Student: The target is KLTH0D13068p from Lachancea: MSINSLTMQDSGVLPFLPLDGESTPYGAVLTSTAWYPLMGPGLKPNKKYEGAIRMNFKLFVTSHRLVFVNCSQGAEEEVKNIVVLYRQLVLPAGVSQPLTLEMPWIGSNYLRFAFRVLPEQTGQNGQRLNSIYTWLCDVAMEKGAPSLKDAFQLHDAIRQALADRTSAEGEAHQEEPLPLYTP

The starting minibinder is: MSMAEIFKEYLKYLSMAIYKILKRAKENGGDFTPEEEKILKSLLKKMEELAEMYELIKEKEERQ

Structure prediction before any mutation:
């Protein structure tokens, strides 16, 4: 969905143009995803929200963001690519970690994270992923019977990228206190 | 929280789920219902996969 932050390209190793200094340590991963809001004062998942999205994406885990590239062919392109910057991840009430591996007693394992949409991302795809709600994304491996190993490796890759990004931003602030304001 | 600590939480979660099913079967004379057998098979498969990953997750880069 990042209308202003994802430039597609036809050639090269990646289907998108990386940001300056951006690396992509993990990907592509073929995923089946679901996107739906947390609603109400308890911030409960609402998988039946009429604006919820279920789509397959190629997921790339970069040094700066999660990039979901739309794999759909010939389908109505209501939802384009989605970008989630690591600073968009949130910890809703009662959640201790920004990314969890969910292991239902029956069925596929999946990764879950919560995030908020940035105002500049509410362009064409923002009608579906709006900034009003905190959203959940569930990420499962597409097709077959993916091993728990693949899910765990994806979990670890995102967790490491998150930690690395947080450290890089913290180090940028360590050299001096922020100035009050520019003139 | 390290990845090893997260692994232990998942292992504990799966162990507790399996234990609950075994406990209910023991209290009911040792038989599983067809639904309990299905769930137990799923949980045991997940447990085996998690256990096989133990060495891969237990990377001691943070050896303090």
């Amino acid at each position: 969905m990042s209308i202003n932050s994802l430039t597609m390209q036809d050639s090269g190793v990646l289907p998108f143009l990386p940001l300056d200094g951006e690396s992509t340590p993990y990907g592509a991963v073929l995923t089946s995803t679901a996107w739906y809001p947390l609603m109400g004062p308890g911030l409960k998942p609402n998988k039946k929200y009429e604006g919820a999205i279920r789509m397959n994406f190629k997921l790339f885990v970069t040094s700066h963001r999660l990039v979901f590239v739309n794999c759909s062919q010939g389908a109505e392109e209501e939802v384009k690519n989605i970008v989630v910057l690591y600073r968009q991840l949130v910890l809703p009430a009662g959640v201790s970690q920004p990314l969890t591996l969910e292991m239902p007693w029956i069925g596929s394992n999946y990764l879950r994270f919560a995030f908020r949409v940035l105002p500049e991302q509410t362009g064409q795809n923002g009608q579906r992923l709006n900034s009003i709600y905190t959203w959940l994304c569930d990420v499962a491996m597409e097709k077959g019977a993916p091993s728990l190993k693949d899910a765990f490796q994806l979990h670890d890759a995102i967790r490491q990228a998150l930690a690395d990004r947080t450290s890089a931003e913290g180090e940028a602030h360590q050299e001096e206190p922020l100035p009050l304001y520019t003139p | 929280m390290s990845m090893a600590e997260i692994f232990k939480e998942y292992l504990k979660y799966l162990s507790m789920a399996i234990y609950k099913i075994l406990k209910r079967a023991k209290e009911n004379g040792g038989d599983f219902t067809p639904e309990e057998e299905k769930i137990l098979k799923s949980l045991l498969k997940k447990m085996e996969e998690l256990a096989e990953m133990y060495e891969l997750i237990k990377e001691k880069e943070e050896r303090q």

Tutor: Nothing here is measured; every structure and every effect on binding is a model's prediction.

Student: True or false: compared with the starting design, our reference, the binder substitution Y10S changes predicted binding very little.

Tutor: False; predicted binding deteriorates sharply. Y10, in the binder's first helix, lies against the target's L101, M103 and F152 and hydrogen-bonds to the L101 backbone. The serine mutant cannot be placed on the target with confidence, plausibly because so small a side chain leaves that greasy patch uncovered.

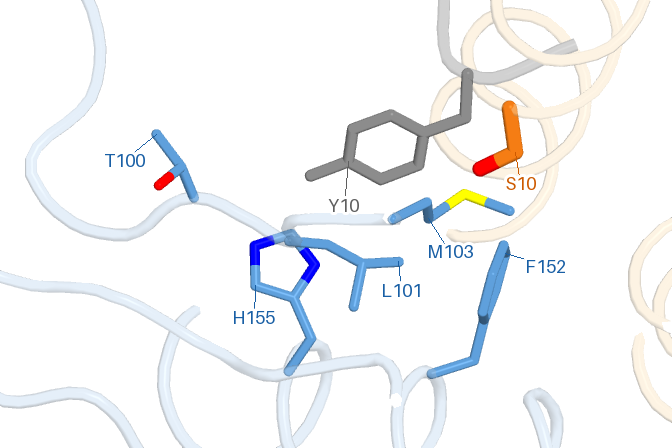
Y10S near the target's L101, M103 and F152, with the old side chain gray, the new one orange and target residues blue. Only one of the repeated predictions is pictured each time, with dashes for its possible hydrogen bonds; the discussion ignores those that don't recur across predictions.

Student: Is the Y10V mutant predicted to bind more strongly than the reference?

Tutor: No, it appears to bind far more weakly, again without a reliable placement. Valine is hydrophobic but lacks tyrosine's reach and hydroxyl, so greasiness alone seems insufficient.

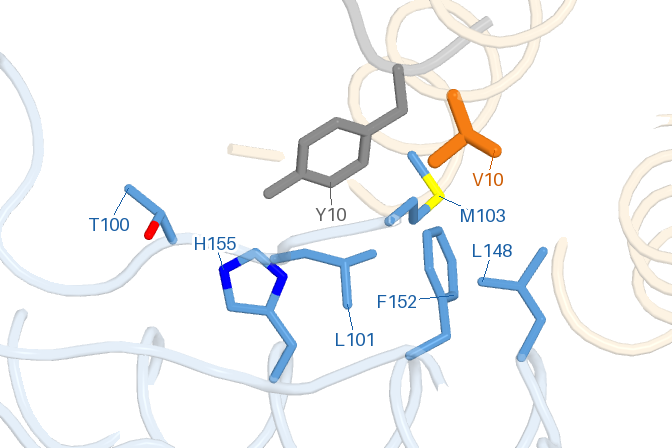
Y10V beside the target's L101, M103, L148 and F152.

Student: Is M3N tolerated without loss of predicted affinity?

Tutor: Yes, predicted affinity is about unchanged. M3, early in the first helix, rests against the target's F152, D156 and R159. Asparagine still touches F152 and hydrogen-bonds to the two charged residues, apparently an even trade. The reference keeps M3.

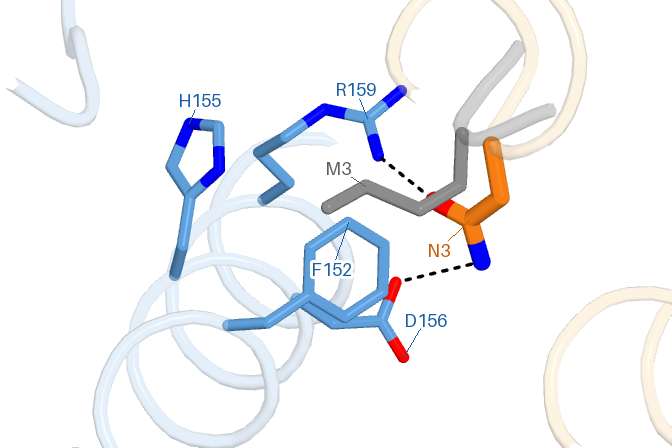
M3N with the target's F152, D156 and R159.

Student: I'm tempted to drop E49K from the panel. Would that mean missing a better predicted binder?

Tutor: No, drop it; predicted binding declines steeply. E49, in the binder's second helix, touches the target's L148 and hydrogen-bonds to its backbone. With lysine, no dependable complex emerges. A carboxylate can accept a bond from a backbone NH and lysine cannot, which may explain the loss.

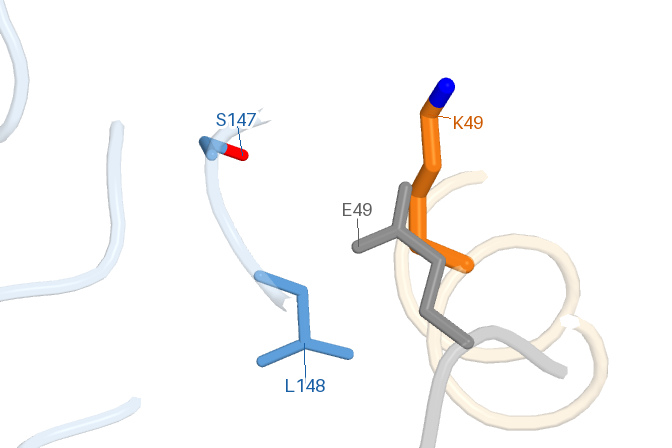
E49K next to the target's S147 and L148.

Student: Does modelled binding survive K46I intact?

Tutor: No, it weakens greatly in the model. From the second helix, K46 hydrogen-bonds to a target loop, through N109 and the backbones of P104 and G107. Isoleucine's side chain can make none of those bonds, a likely reason the mutant's position on the target becomes uncertain.

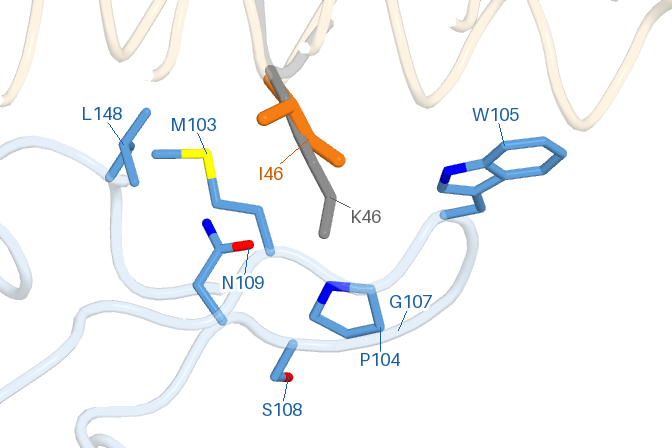
K46I laid onto the reference's pose, near the target's P104, G107 and N109.

Student: Classify the L56W mutant as affinity-enhancing, affinity-reducing or neutral in the predictions.

Tutor: Affinity-enhancing, by prediction. L56, late in the second helix, only grazes the target's K149. Tryptophan spreads over K149, F152 and Q153, and its broad ring probably buries helical surface that leucine cannot reach. Elsewhere, the binder's K46 picks up the target's M103, while the binder's I57 leaves F152. L56W joins the reference.

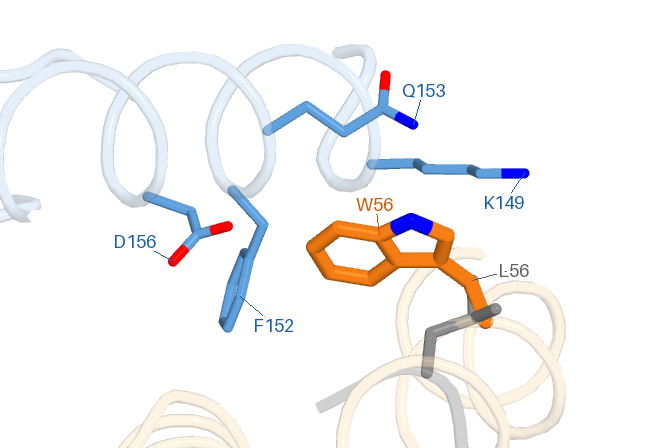
L56W alongside the target's K149, F152, Q153 and D156.

Student: True or false: against this new reference, Y13H changes predicted binding very little.

Tutor: False; predicted binding deteriorates. Y13, in the first helix, touches and hydrogen-bonds to both the target's M103, through its backbone, and W105. Histidine keeps the M103 interactions but loses W105. The binder's I6 and K46 also slip off the target's R159 and M103, respectively. Those losses may account for the decline, and Y13 stays.

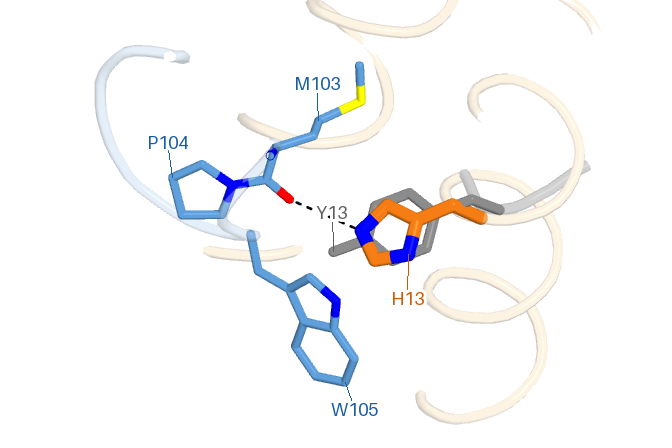
Y13H by the target's M103, P104 and W105.

Student: Is the M53V mutant predicted to bind more strongly?

Tutor: Yes, it appears to bind more strongly. In the reference, M53 in the second helix meets the target's K149 and F152. Valine keeps both and adds L148, although the binder's I6 loses touch with F152. A compact side chain may let the helices nest better here. M53V is carried forward with L56W.

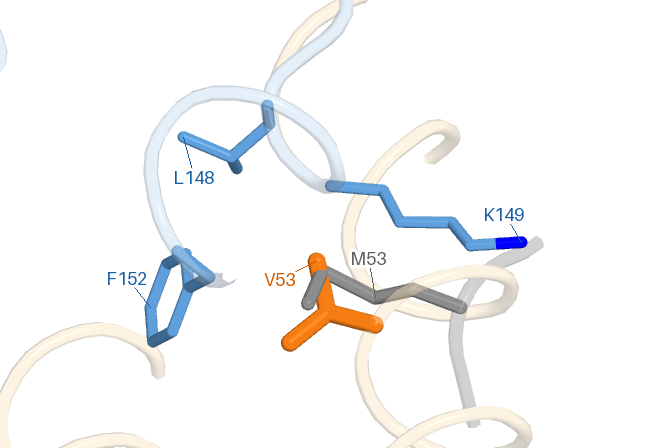
M53V facing the target's L148, K149 and F152.

Student: Is S2T tolerated without loss of predicted affinity?

Tutor: Yes, with predicted affinity much the same. In the binder's N-terminal loop, serine and threonine alike just brush the target's R159, so the extra methyl seems to have little to do. S2 remains.

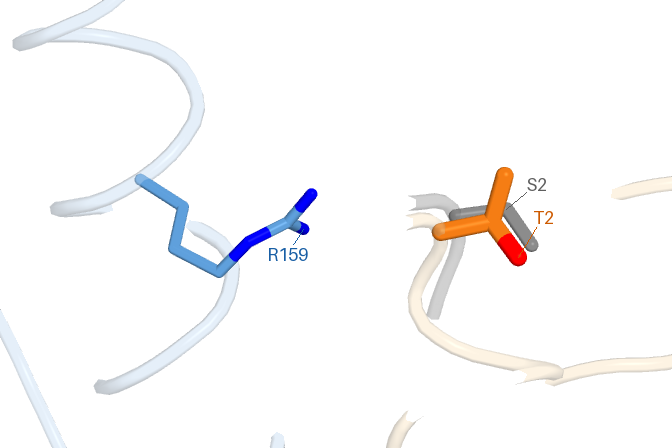
S2T near the target's R159.

Student: I'm tempted to drop Y13H on the current reference. Would that mean missing a better predicted binder?

Tutor: Yes, keep it; here it is predicted to bind better. Histidine gives up tyrosine's hydrogen bonds and its contact with the target's W105, and merely skims M103. Meanwhile the binder's M1 gains the target's Q97, and the binder's F7 gains F152. The local contacts don't explain the improvement, though a shift in seating might. This mutant differs from the earlier Y13H mutant only by M53V, so the effect appears to depend on background. Y13H enters the reference.

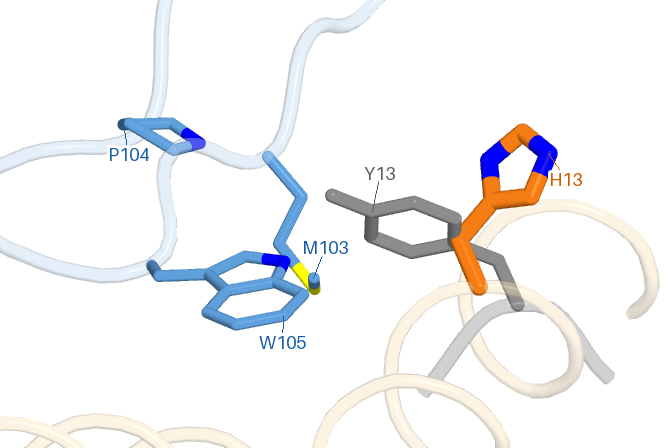
Y13H in the design carrying V53, with the target's M103, P104 and W105.

Student: Does modelled binding survive A17G intact?

Tutor: No, it is predicted to weaken. A17, in the first helix, sets its methyl against the target's W105, which glycine scarcely reaches. The binder's I21 also loses W105, and the new M1 and F7 contacts disappear, although the binder's H13 engages the target's M103 and W105. Removing the methyl probably loosens the fit, and glycine tends to destabilize helices too.

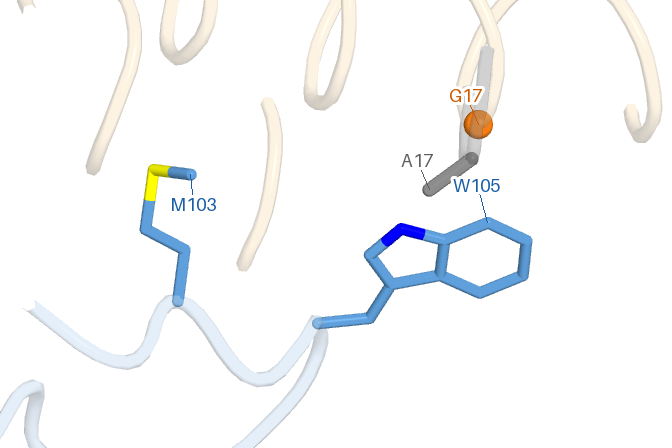
A17G beside the target's M103 and W105.

Student: How would you classify the predicted effect of K46M: affinity-enhancing, affinity-reducing or neutral?

Tutor: Strongly affinity-reducing in the model, which finds no trustworthy arrangement for the pair. Methionine approaches lysine's length but lacks the amino group that bonds to the target's P104, G107 and N109. Together with K46I, this suggests that the loop needs the polar tip.

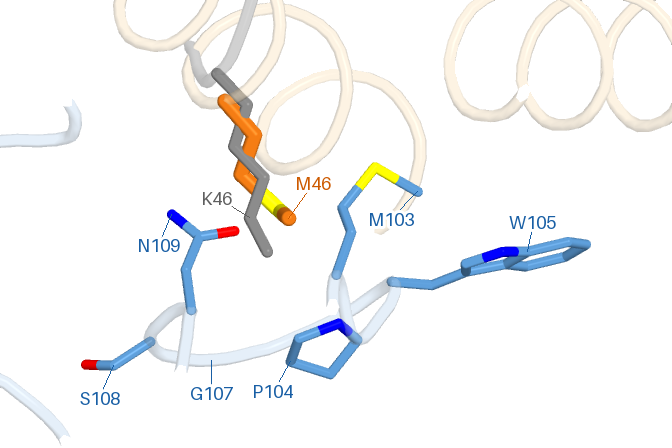
K46M superimposed on the reference's pose, by the target's P104, G107 and N109.

Student: True or false: compared with the reference, S42N changes predicted binding very little.

Tutor: True. S42, in the second helix, hydrogen-bonds to the backbone of the target's W105 and touches I106. Asparagine loses the I106 contact but preserves the bond, which may be what matters more. The reference retains serine.

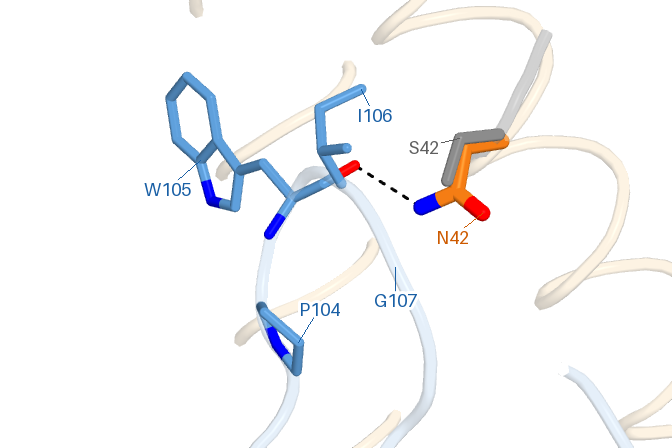
S42N at the target's W105, I106 and G107.

Student: Is the Y10A mutant predicted to bind more strongly?

Tutor: No, it appears to bind more weakly. In this reference, Y10 contacts the target's L101, M103, N109, L148 and F152, and its hydrogen bond goes to N109. Alanine reaches only M103 and F152. The binder's H13 and K46 gain contacts, but its F7 and E52 lose theirs with the target's F152 and K149. All the smaller replacements fall short, suggesting that the large ring matters. The drop is milder than with serine or valine, but the background differs, so we cannot credit alanine for that.

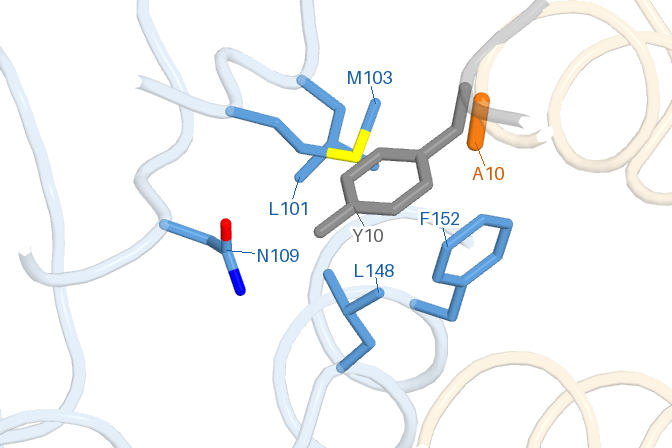
Y10A among the target's L101, M103, N109, L148 and F152.

Student: Is H13V tolerated without loss of predicted affinity?

Tutor: Yes, predicted affinity holds about level. Valine, like histidine, hardly meets the target's M103, which the binder's L43 now touches. In this background, position 13 seems to need little direct contact. H13 stays.

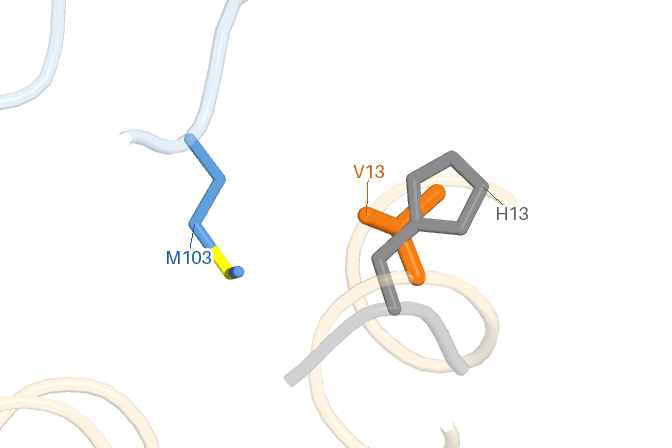
H13V next to the target's M103.

Student: I'm tempted to drop L43T. Would that mean missing a better predicted binder?

Tutor: No, drop it; predicted binding falls a long way. L43, in the second helix, presses against the target's W105, whereas the shorter, more polar threonine makes only glancing contact. The binder's M1, Y10 and L14 also lose the target's Q97, L101 and M103, respectively. H13 forms hydrogen bonds to the target's M103 and W105, but these apparently cannot replace hydrophobic support for the indole ring.

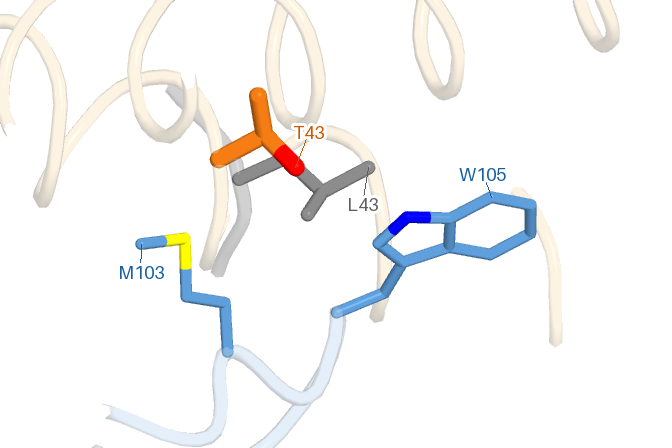
L43T with the target's M103 and W105.

Student: Does modelled binding survive W56S intact?

Tutor: No, it is predicted to weaken greatly. W56 covers the target's K149, F152, Q153 and D156, while serine just grazes K149. The binder's Y10 also loses its contact and bond with the target's N109, and the binder's M1 leaves Q97. As with L56W, the inference is that this site rewards a broad ring. W56 stays.

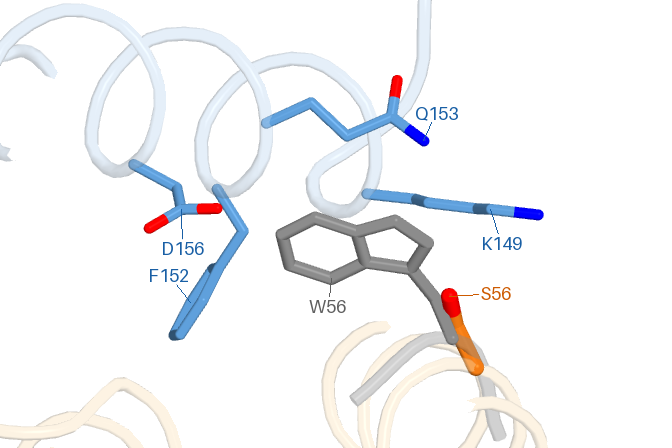
W56S opposite the target's K149, F152, Q153 and D156.

Student: Which design comes out best overall?

Tutor: The one carrying Y13H/M53V/L56W, which has a confidently modelled interface and is predicted to bind far better than the start: MSMAEIFKEYLKHLSMAIYKILKRAKENGGDFTPEEEKILKSLLKKMEELAEVYEWIKEKEERQ

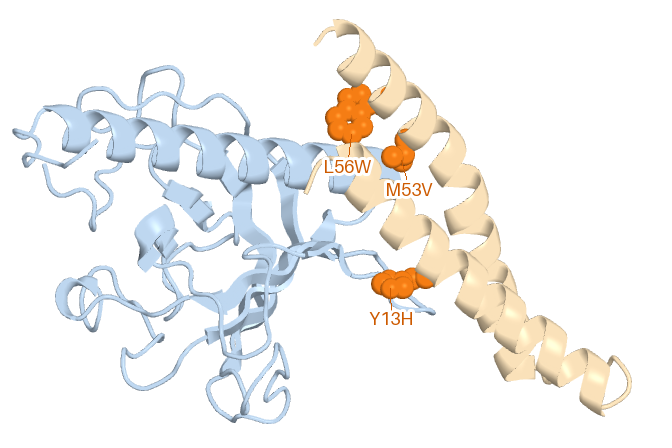
The whole final complex, with the target pale blue, the binder pale orange and side chains that differ from the start as orange spheres.

Student: What does this target want from a binder?

Tutor: The predictions favor hydrophobic coverage backed by well-placed hydrogen bonds. On the binder, they favor tyrosine at 10 across the target's L101, M103 and F152, with compact valine at 53 and broad tryptophan at 56 against the target helix bearing K149 and F152. The binder's A17 and L43 supply nonpolar contact for the target's W105. Its K46 donates hydrogen bonds to the target loop from P104 to N109, and its E49 bonds to the backbone of the target's L148.

Binder positions 2, 3 and 42 accept the polar substitutions tried. Position 13 depends on context, with histidine or valine favored once V53 is present. The predictions argue against shrinking 10, 17, 43 or 56, making 46 hydrophobic, or reversing the charge at 49.